User: My target is a deoxyribonucleoside 5-monophosphate phosphatase from Enterobacteriaceae.

Its sequence: MTWISTFTGRHFNYTAPSVDDVDIHDIAHHLSLINRFCGATHWPYSVAQHSIGASYLVPPEFAFEALMHDAHEAYVSDMMSPLKLLLPDYQRVENNVEVIVRLRYGLPLKTIYGHPRFCNTDF

My starting minibinder: MSDEEFAEVIAAEAKRIIKASGRSKSREDVLAAIAIIYGGKLRGFSIRRRMRIFDKAADRILDDDDDDDDQ

Structure prediction before any mutation:
């Protein structure tokens, strides 16, 4: 089985993701329940809450892009960087899902790979 | 709080963030921003009720932009 049912009942296929499988209500709901840092905080701190904070920390013209920068984590969760380094197959799947989500919302693909304003933070 | 009251509060708060972004004011982008910001805050509501509230909030945001241009 290479797909999951999402909150709205859509099927999301990890080996063949499609922009048509992406739904913002799934993203918003999933991100509100996924906690940052594998839960190593005194209180819940969701990816959704992090995304909102990131949108306030950038120049205004980039606020929407920052808000959406971790949207793909709705499908692959928030994995800590040291663990990702041990899991190249997960990284390949994550990268593909991220591209699909960015294409769905018309977001620049280069922000993932080199834009200095976002690369050096854990946004 | 009624659905209309939720939509009003959401539209007021989200308008500031969406206006600051400078992106196209497409309904899709507005809904994406609203959903990310408020989806978790309305997690106890059914998905249909949340979609209705977010549609109303998006309408208010897009309509207010037109009102500014018209006035």
């Amino acid at each position: 089985m290479t797909w999951i049912s999402t909150f709205t009942g859509r099927h999301f296929n990890y080996t063949a993701p499609s922009v048509d499988d992406v739904d913002i209500h799934d993203i918003a709901h999933h991100l509100s329940l996924i906690n940052r840092f594998c839960g190593a905080t005194h209180w819940p701190y969701s990816v959704a809450q992090h995304s909102i904070g990131a949108s306030y920390l950038v120049p205004p013209e980039f606020a929407f892009e920052a808000l959406m920068h971790d949207a793909h984590e709705a499908y692959v969760s928030d994995m800590m960087s040291p663990l990702k380094l041990l899991l190249p197959d997960y990284q390949r799947v994550e990268n593909n899902v991220e591209v699909i989500v960015r294409l769905r919302y018309g977001l620049p693909l280069k922000t993932i790979y080199g834009h200095p304003r976002f690369c050096n933070t854990d946004f | 709080m009624s659905d209309e009251e939720f939509a009003e509060v959401i539209a007021a708060e989200a308008k500031r963030i969406i206006k600051a972004s400078g992106r196209s004011k497409s309904r899709e982008d507005v809904l994406a921003a609203i959903a990310i910001i408020y989806g978790g805050k309305l997690r106890g509501f059914s998905i249909r009720r949340r979609m209705r509230i977010f549609d109303k909030a998006a309408d208010r945001i897009l309509d207010d932009d037109d009102d500014d241009d018209d006035q």

What is the site like?

Reply: It is mostly helical, with the target's hydrophobic Ile24, Ile52, Phe64 and Leu67 alongside its polar His25 and Arg104. The binder meets it with three helices and their connecting loops. All structures and outcomes here are computed, not measured, with each effect judged by comparing predicted interfaces.

User: In the binder's second helix, Ile36 rests against target Ile24, Ala28 and Leu67. What does I36F do?

Reply: The mutant is a poorer predicted binder, with no reliable pose. A rigid ring may fit badly among those residues.

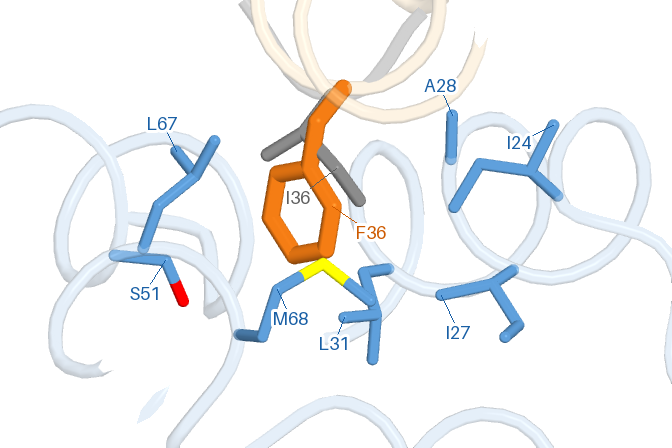
I36F near target Ile24, Ala28 and Leu67, with the old side chain gray, the new one orange and target residues blue. In every panel, a dashed line is a polar contact in that particular model; the text goes by what most predictions agree on, which may be fewer bonds.

User: And R23K? This loop arginine touches target Phe64 and hydrogen-bonds to the backbone of target Tyr105.

Reply: Predicted binding is essentially unchanged, so the starting design stays. Lysine keeps the Phe64 contact without the hydrogen bond, suggesting that bond is dispensable.

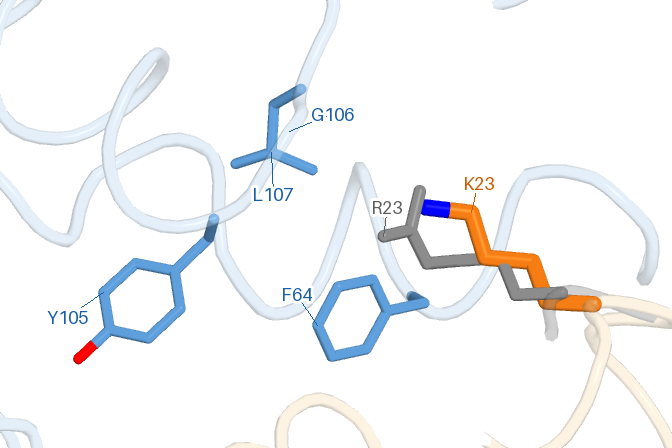
R23K beside target Phe64 and Tyr105.

User: What about I47E, in the third helix? Ile47 contacts target Phe7, Thr8 and His25.

Reply: That gives a poorer predicted binder whose placement is uncertain. A charge is probably unwelcome against the Phe7 ring.

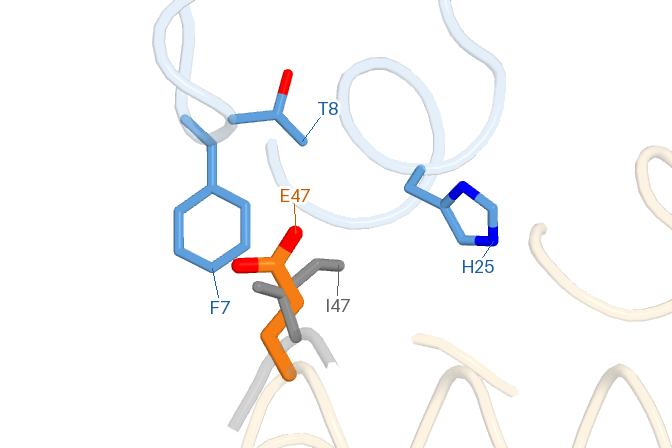
I47E with target Phe7, Thr8 and His25.

User: Back at Ile36, among target Ile24, Ala28 and Leu67, how does I36R fare?

Reply: It is a far poorer predicted binder and cannot be placed confidently. Burying a charge in hydrophobic surroundings is the likely cost.

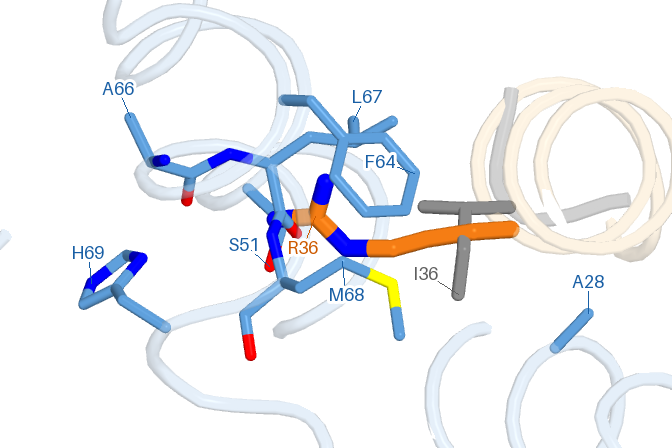
I36R near target Ala28, Leu67 and Met68.

User: Suppose I47P comes with D63N. Ile47 meets target Phe7, Thr8 and His25, while Asp63, in the same helix, has no consistent target contact.

Reply: This is a far better predicted binder and becomes the best design so far. Pro47 touches only Phe7. Binder Glu13, Ala32 and Arg43 gain contacts with target Tyr56, Tyr105 and Asn35, respectively, while binder Ile36 leaves target Ile24 and Ala28. The binder may settle differently, but neither swap can be credited alone.

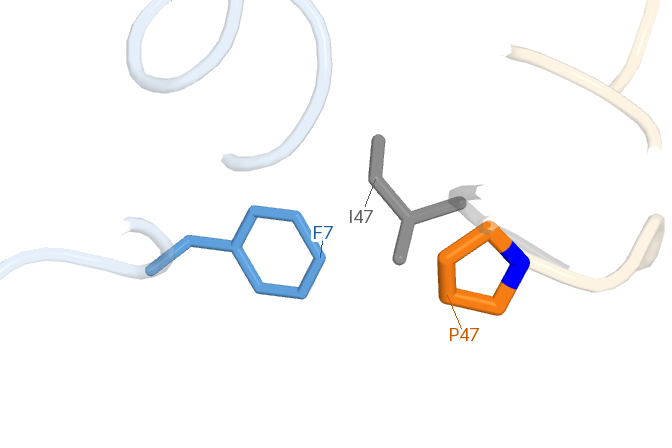
I47P beside target Phe7.

User: Building on that, what of R16L? Arg16, in the first helix, lies against target Tyr56.

Reply: A much poorer predicted binder results, without a dependable pose. Leucine may lack the reach and polar tip this spot favors.

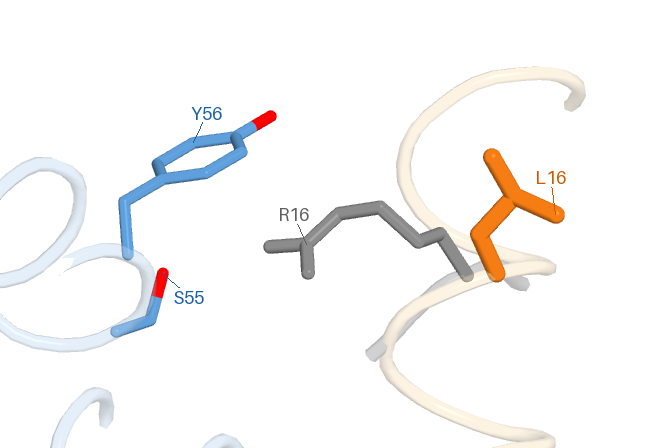
R16L with target Ser55 and Tyr56.

User: Nearby, binder Glu13 touches and hydrogen-bonds to target Tyr56. What happens with E13W?

Reply: The mutant is a far poorer predicted binder, with no clear placement. Tryptophan removes a hydrogen-bond acceptor and may crowd the tyrosine.

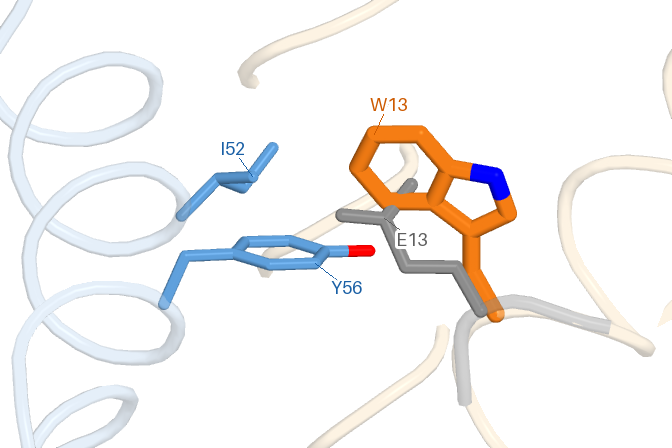
E13W near target Ile52 and Tyr56.

User: How about R23L, replacing the arginine that meets target Phe64 and the Tyr105 backbone?

Reply: Leucine makes a much poorer predicted binder, and its contacts are uncertain. Since lysine is tolerated, this loop position probably needs positive charge or a long, flexible side chain.

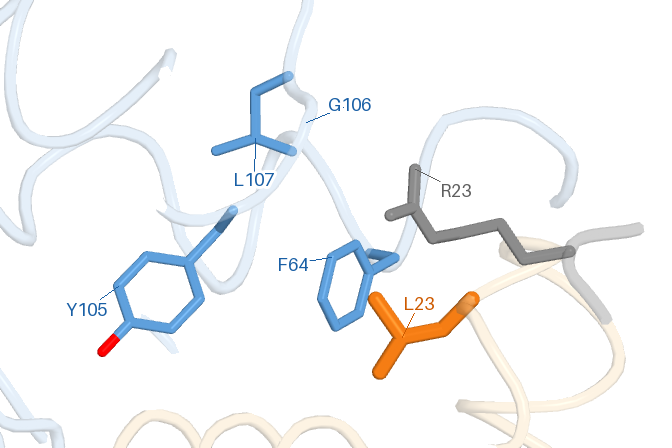
R23L beside target Phe64 and Tyr105.

User: Consider E28T with F54M. Glu28, in the second helix, forms a salt bridge with target Arg104; Phe54, in the third, touches target His25.

Reply: Together they give a far poorer predicted binder. Met54 still touches His25, but Thr28 trades the salt bridge for contact with target Tyr105. The lost charge pair is a plausible cause, though the swaps are not separated.

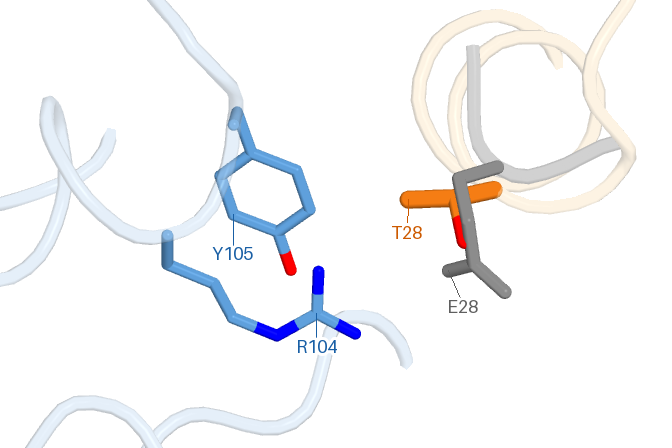
E28T with target Arg104 and Tyr105.

User: Next along the second helix, Asp29 leans on target Phe64. What does D29W do?

Reply: It yields a much poorer predicted binder with no trustworthy pose. Tryptophan may be too bulky, or the aspartate's charge may matter.

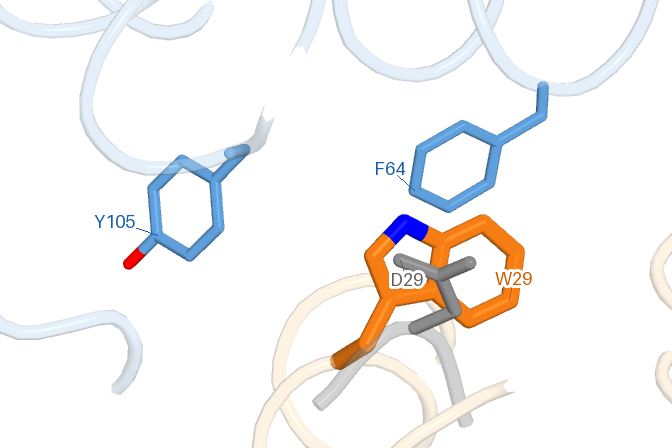
D29W near target Phe64 and Tyr105.

User: And I17V with I36M? Ile17, in the first helix, contacts target Ser55, Ala63, Phe64 and Leu67; Ile36 now reaches only Leu67.

Reply: The pair makes a better predicted binder, and both swaps carry forward. Val17 keeps all but Ser55, whose backbone now hydrogen-bonds to binder Arg16. Met36 reaches target Ile24, Leu31, Leu67 and Met68. Flexible, uncharged methionine plausibly fills this pocket where phenylalanine and arginine cannot, although valine may contribute too.

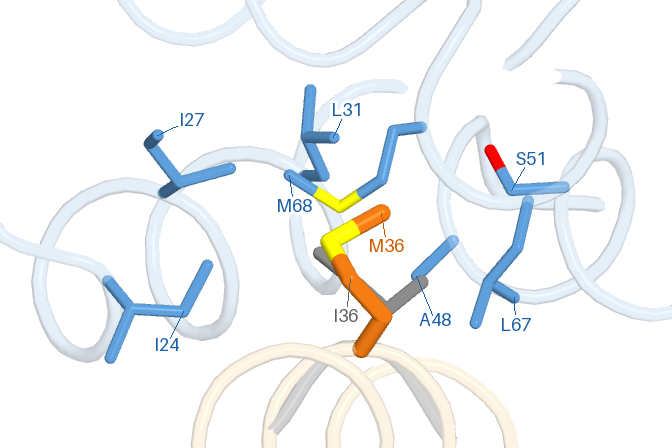
I36M among target Ile24, Leu31, Leu67 and Met68.

User: What about V17L with A20K? Val17 sits against target Ala63, Phe64 and Leu67, and Ala20 against target Pro60.

Reply: This mutant is a far poorer predicted binder. Neither new residue holds a target contact, and binder Arg16 loses its bond to the target's Ser55 backbone. One or both larger side chains may push the first helix away.

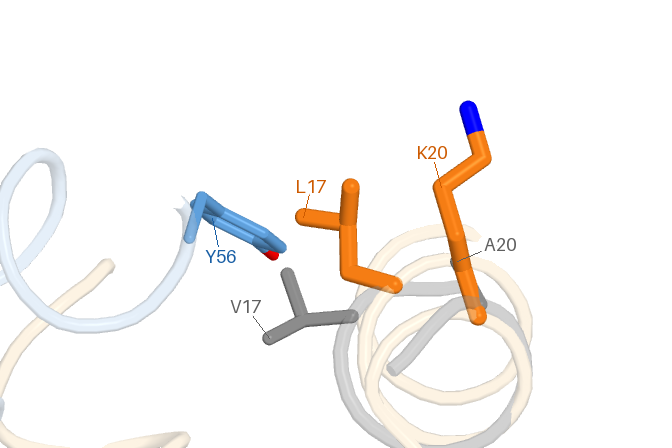
V17L and A20K with target Tyr56.

User: Take R16K with M36E. Arg16 hydrogen-bonds to target Ser55 and touches Tyr56; Met36 nestles among target Ile24, Leu31, Leu67 and Met68.

Reply: The result is a much poorer predicted binder, lacking a reliable pose. A carboxylate in the hydrophobic pocket is the likelier problem, but lysine may also disrupt the Ser55 bonds.

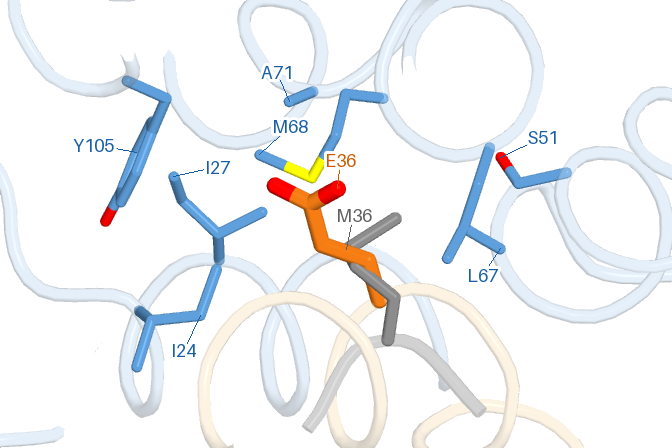
M36E near target Ile24, Leu67 and Met68.

User: How do R23Y and G39V fare together? Arg23 meets target Phe64 and the Tyr105 and Gly106 backbones. Gly39, in the second helix, grazes target Ala28, Ser32 and Ala48.

Reply: They make a far poorer predicted binder that cannot be positioned with confidence. Losing the loop's charge, adding bulk at Gly39, or both could explain it.

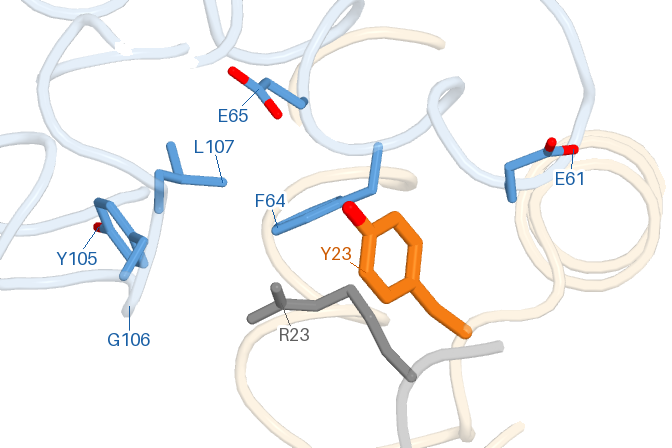
R23Y beside target Phe64, Tyr105 and Gly106.

User: Binder Asp29 now only brushes target Phe64 and Tyr105. What about D29N?

Reply: It is a far poorer predicted binder. Asn29 still brushes Phe64, so the contacts hardly explain the drop. Taken with D29W, it suggests the negative charge matters.

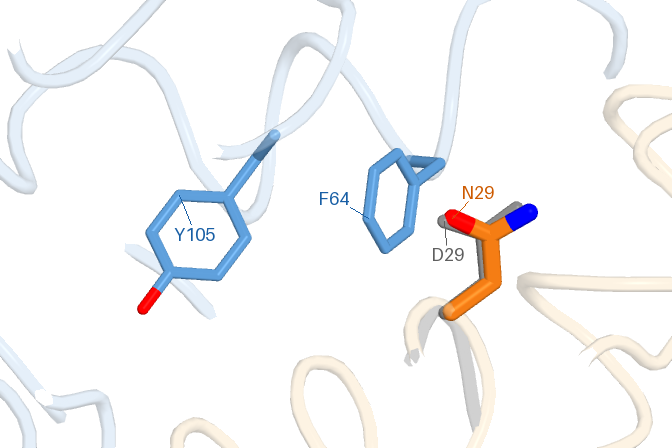
D29N with target Phe64 and Tyr105.

User: In the second helix, Tyr38 hydrogen-bonds to target His25 and touches target Ala28. What does Y38E do?

Reply: This swap gives a better predicted binder, now the best design so far. Glu38 has no lasting target contact, but binder Ala33, Met36 and Arg43 pick up target Phe64, Ala28 and Leu33, respectively. Other contacts go, including binder Pro47 with target Phe7. Removing the ring may let the second helix sit closer.

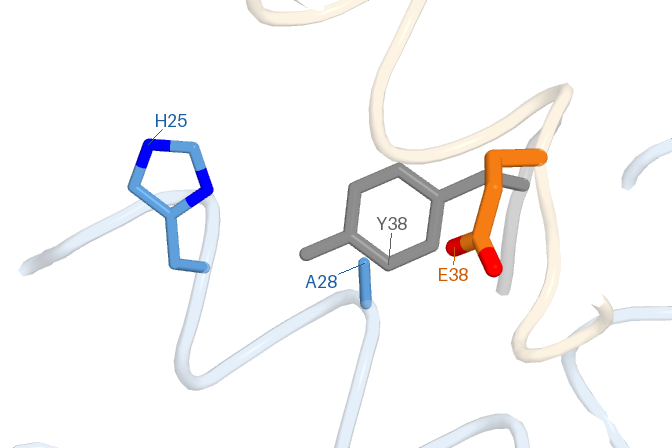
Y38E near target His25 and Ala28.

User: And D29W with I37W? Asp29 skims target Phe64, while Ile37, in the same helix, contacts target Ile52 and Leu67.

Reply: That is a much poorer predicted binder with an unresolved pose. D29W is harmful alone in an earlier design, so this says little about Trp37.

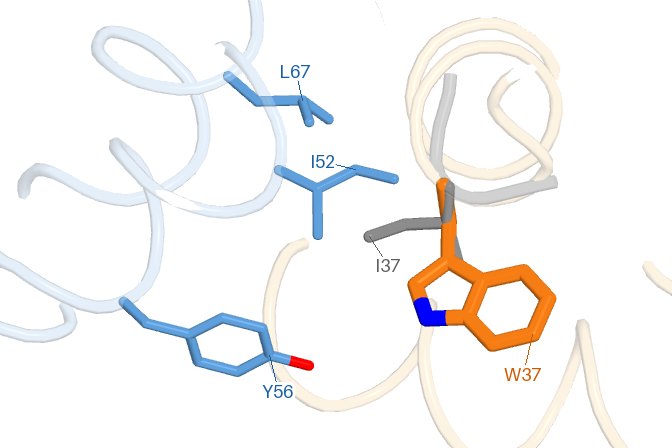
I37W with target Ile52, Tyr56 and Leu67.

User: What of V17N with M51L? Val17 touches target Ala63, Phe64 and Leu67; Met51, in the third helix, touches target His25.

Reply: A far poorer predicted binder emerges. Leu51 keeps His25. Asn17 retains Ala63, loses Phe64 and Leu67, and hydrogen-bonds to target Ser55, while binder Arg16 loses its bonds there. The polar asparagine seems the likelier cause, though it is not isolated.

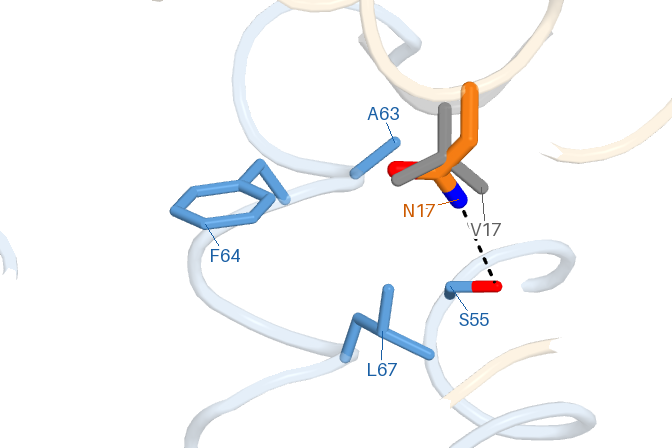
V17N among target Ser55, Ala63, Phe64 and Leu67.

User: Asp59, in the third helix, makes no regular contact with the target. How does D59N fare?

Reply: The mutant is a better predicted binder, and the swap is kept. Asn59 makes no regular contact either, so the cause is unclear. Elsewhere, binder Ser21 hydrogen-bonds to the target's Phe64 backbone, and binder Asp29 and Lys41 settle against target Phe64 and Ile52, respectively, suggesting an indirect effect.

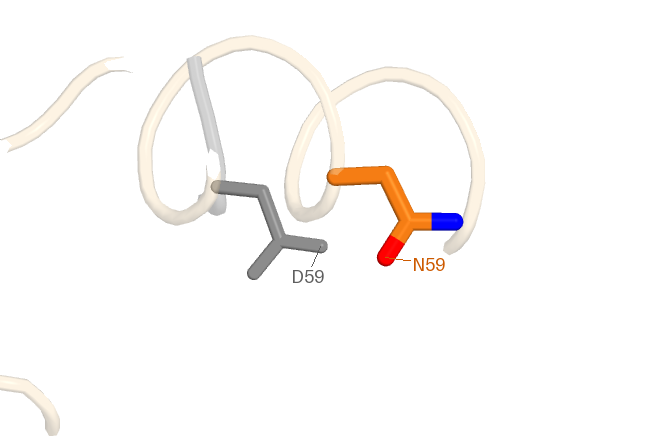
D59N, with no target residue close enough to draw.

User: Which design is best overall?

Reply: The one carrying I17V, I36M, Y38E, I47P, D59N and D63N. It is a far better predicted binder than the start, with a confidently modelled interface.

Its sequence: MSDEEFAEVIAAEAKRVIKASGRSKSREDVLAAIAMIEGGKLRGFSPRRRMRIFDKAANRILNDDDDDDDQ

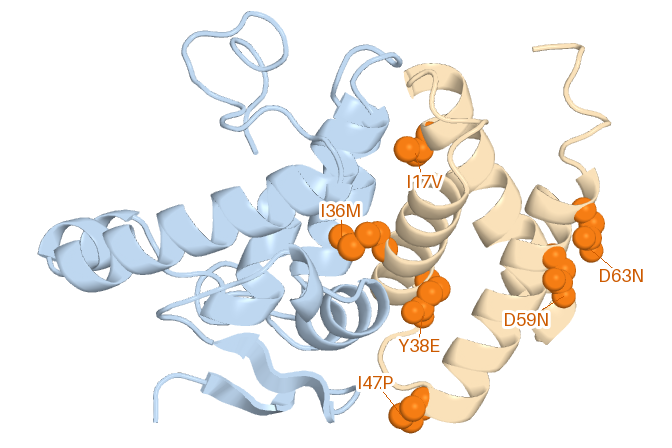
The whole final complex, with the target pale blue, the binder pale orange and side chains that differ from the start as orange spheres.

User: So what does this target want from a binder?

Reply: The predictions favor a closely fitted hydrophobic center. Flexible Met36 fills the pocket of target Ile24, Leu31, Leu67 and Met68, and binder Ile37 covers target Ile52 and Leu67. The binder's small Val17, Ala32 and Ala33 surround target Phe64, and its Ala20 meets target Pro60.

Around that center, they favor charged binder residues: Glu13 at target Tyr56, Arg16 at target Ser55, Glu28 at target Arg104, and Asp29 plus arginine or lysine at position 23 near target Phe64. They also favor Glu38 and Asn59, apparently indirectly, and Pro47 together with Asn63.

In the binder, they argue against charge or a rigid ring at 36, glutamate at 47, tryptophan at 13, leucine at 16 or 23, and replacing Asp29. Enlarging positions 17 and 20 together, making 17 polar or giving up the Glu28 salt bridge also looks unfavorable, though that evidence comes only from paired swaps.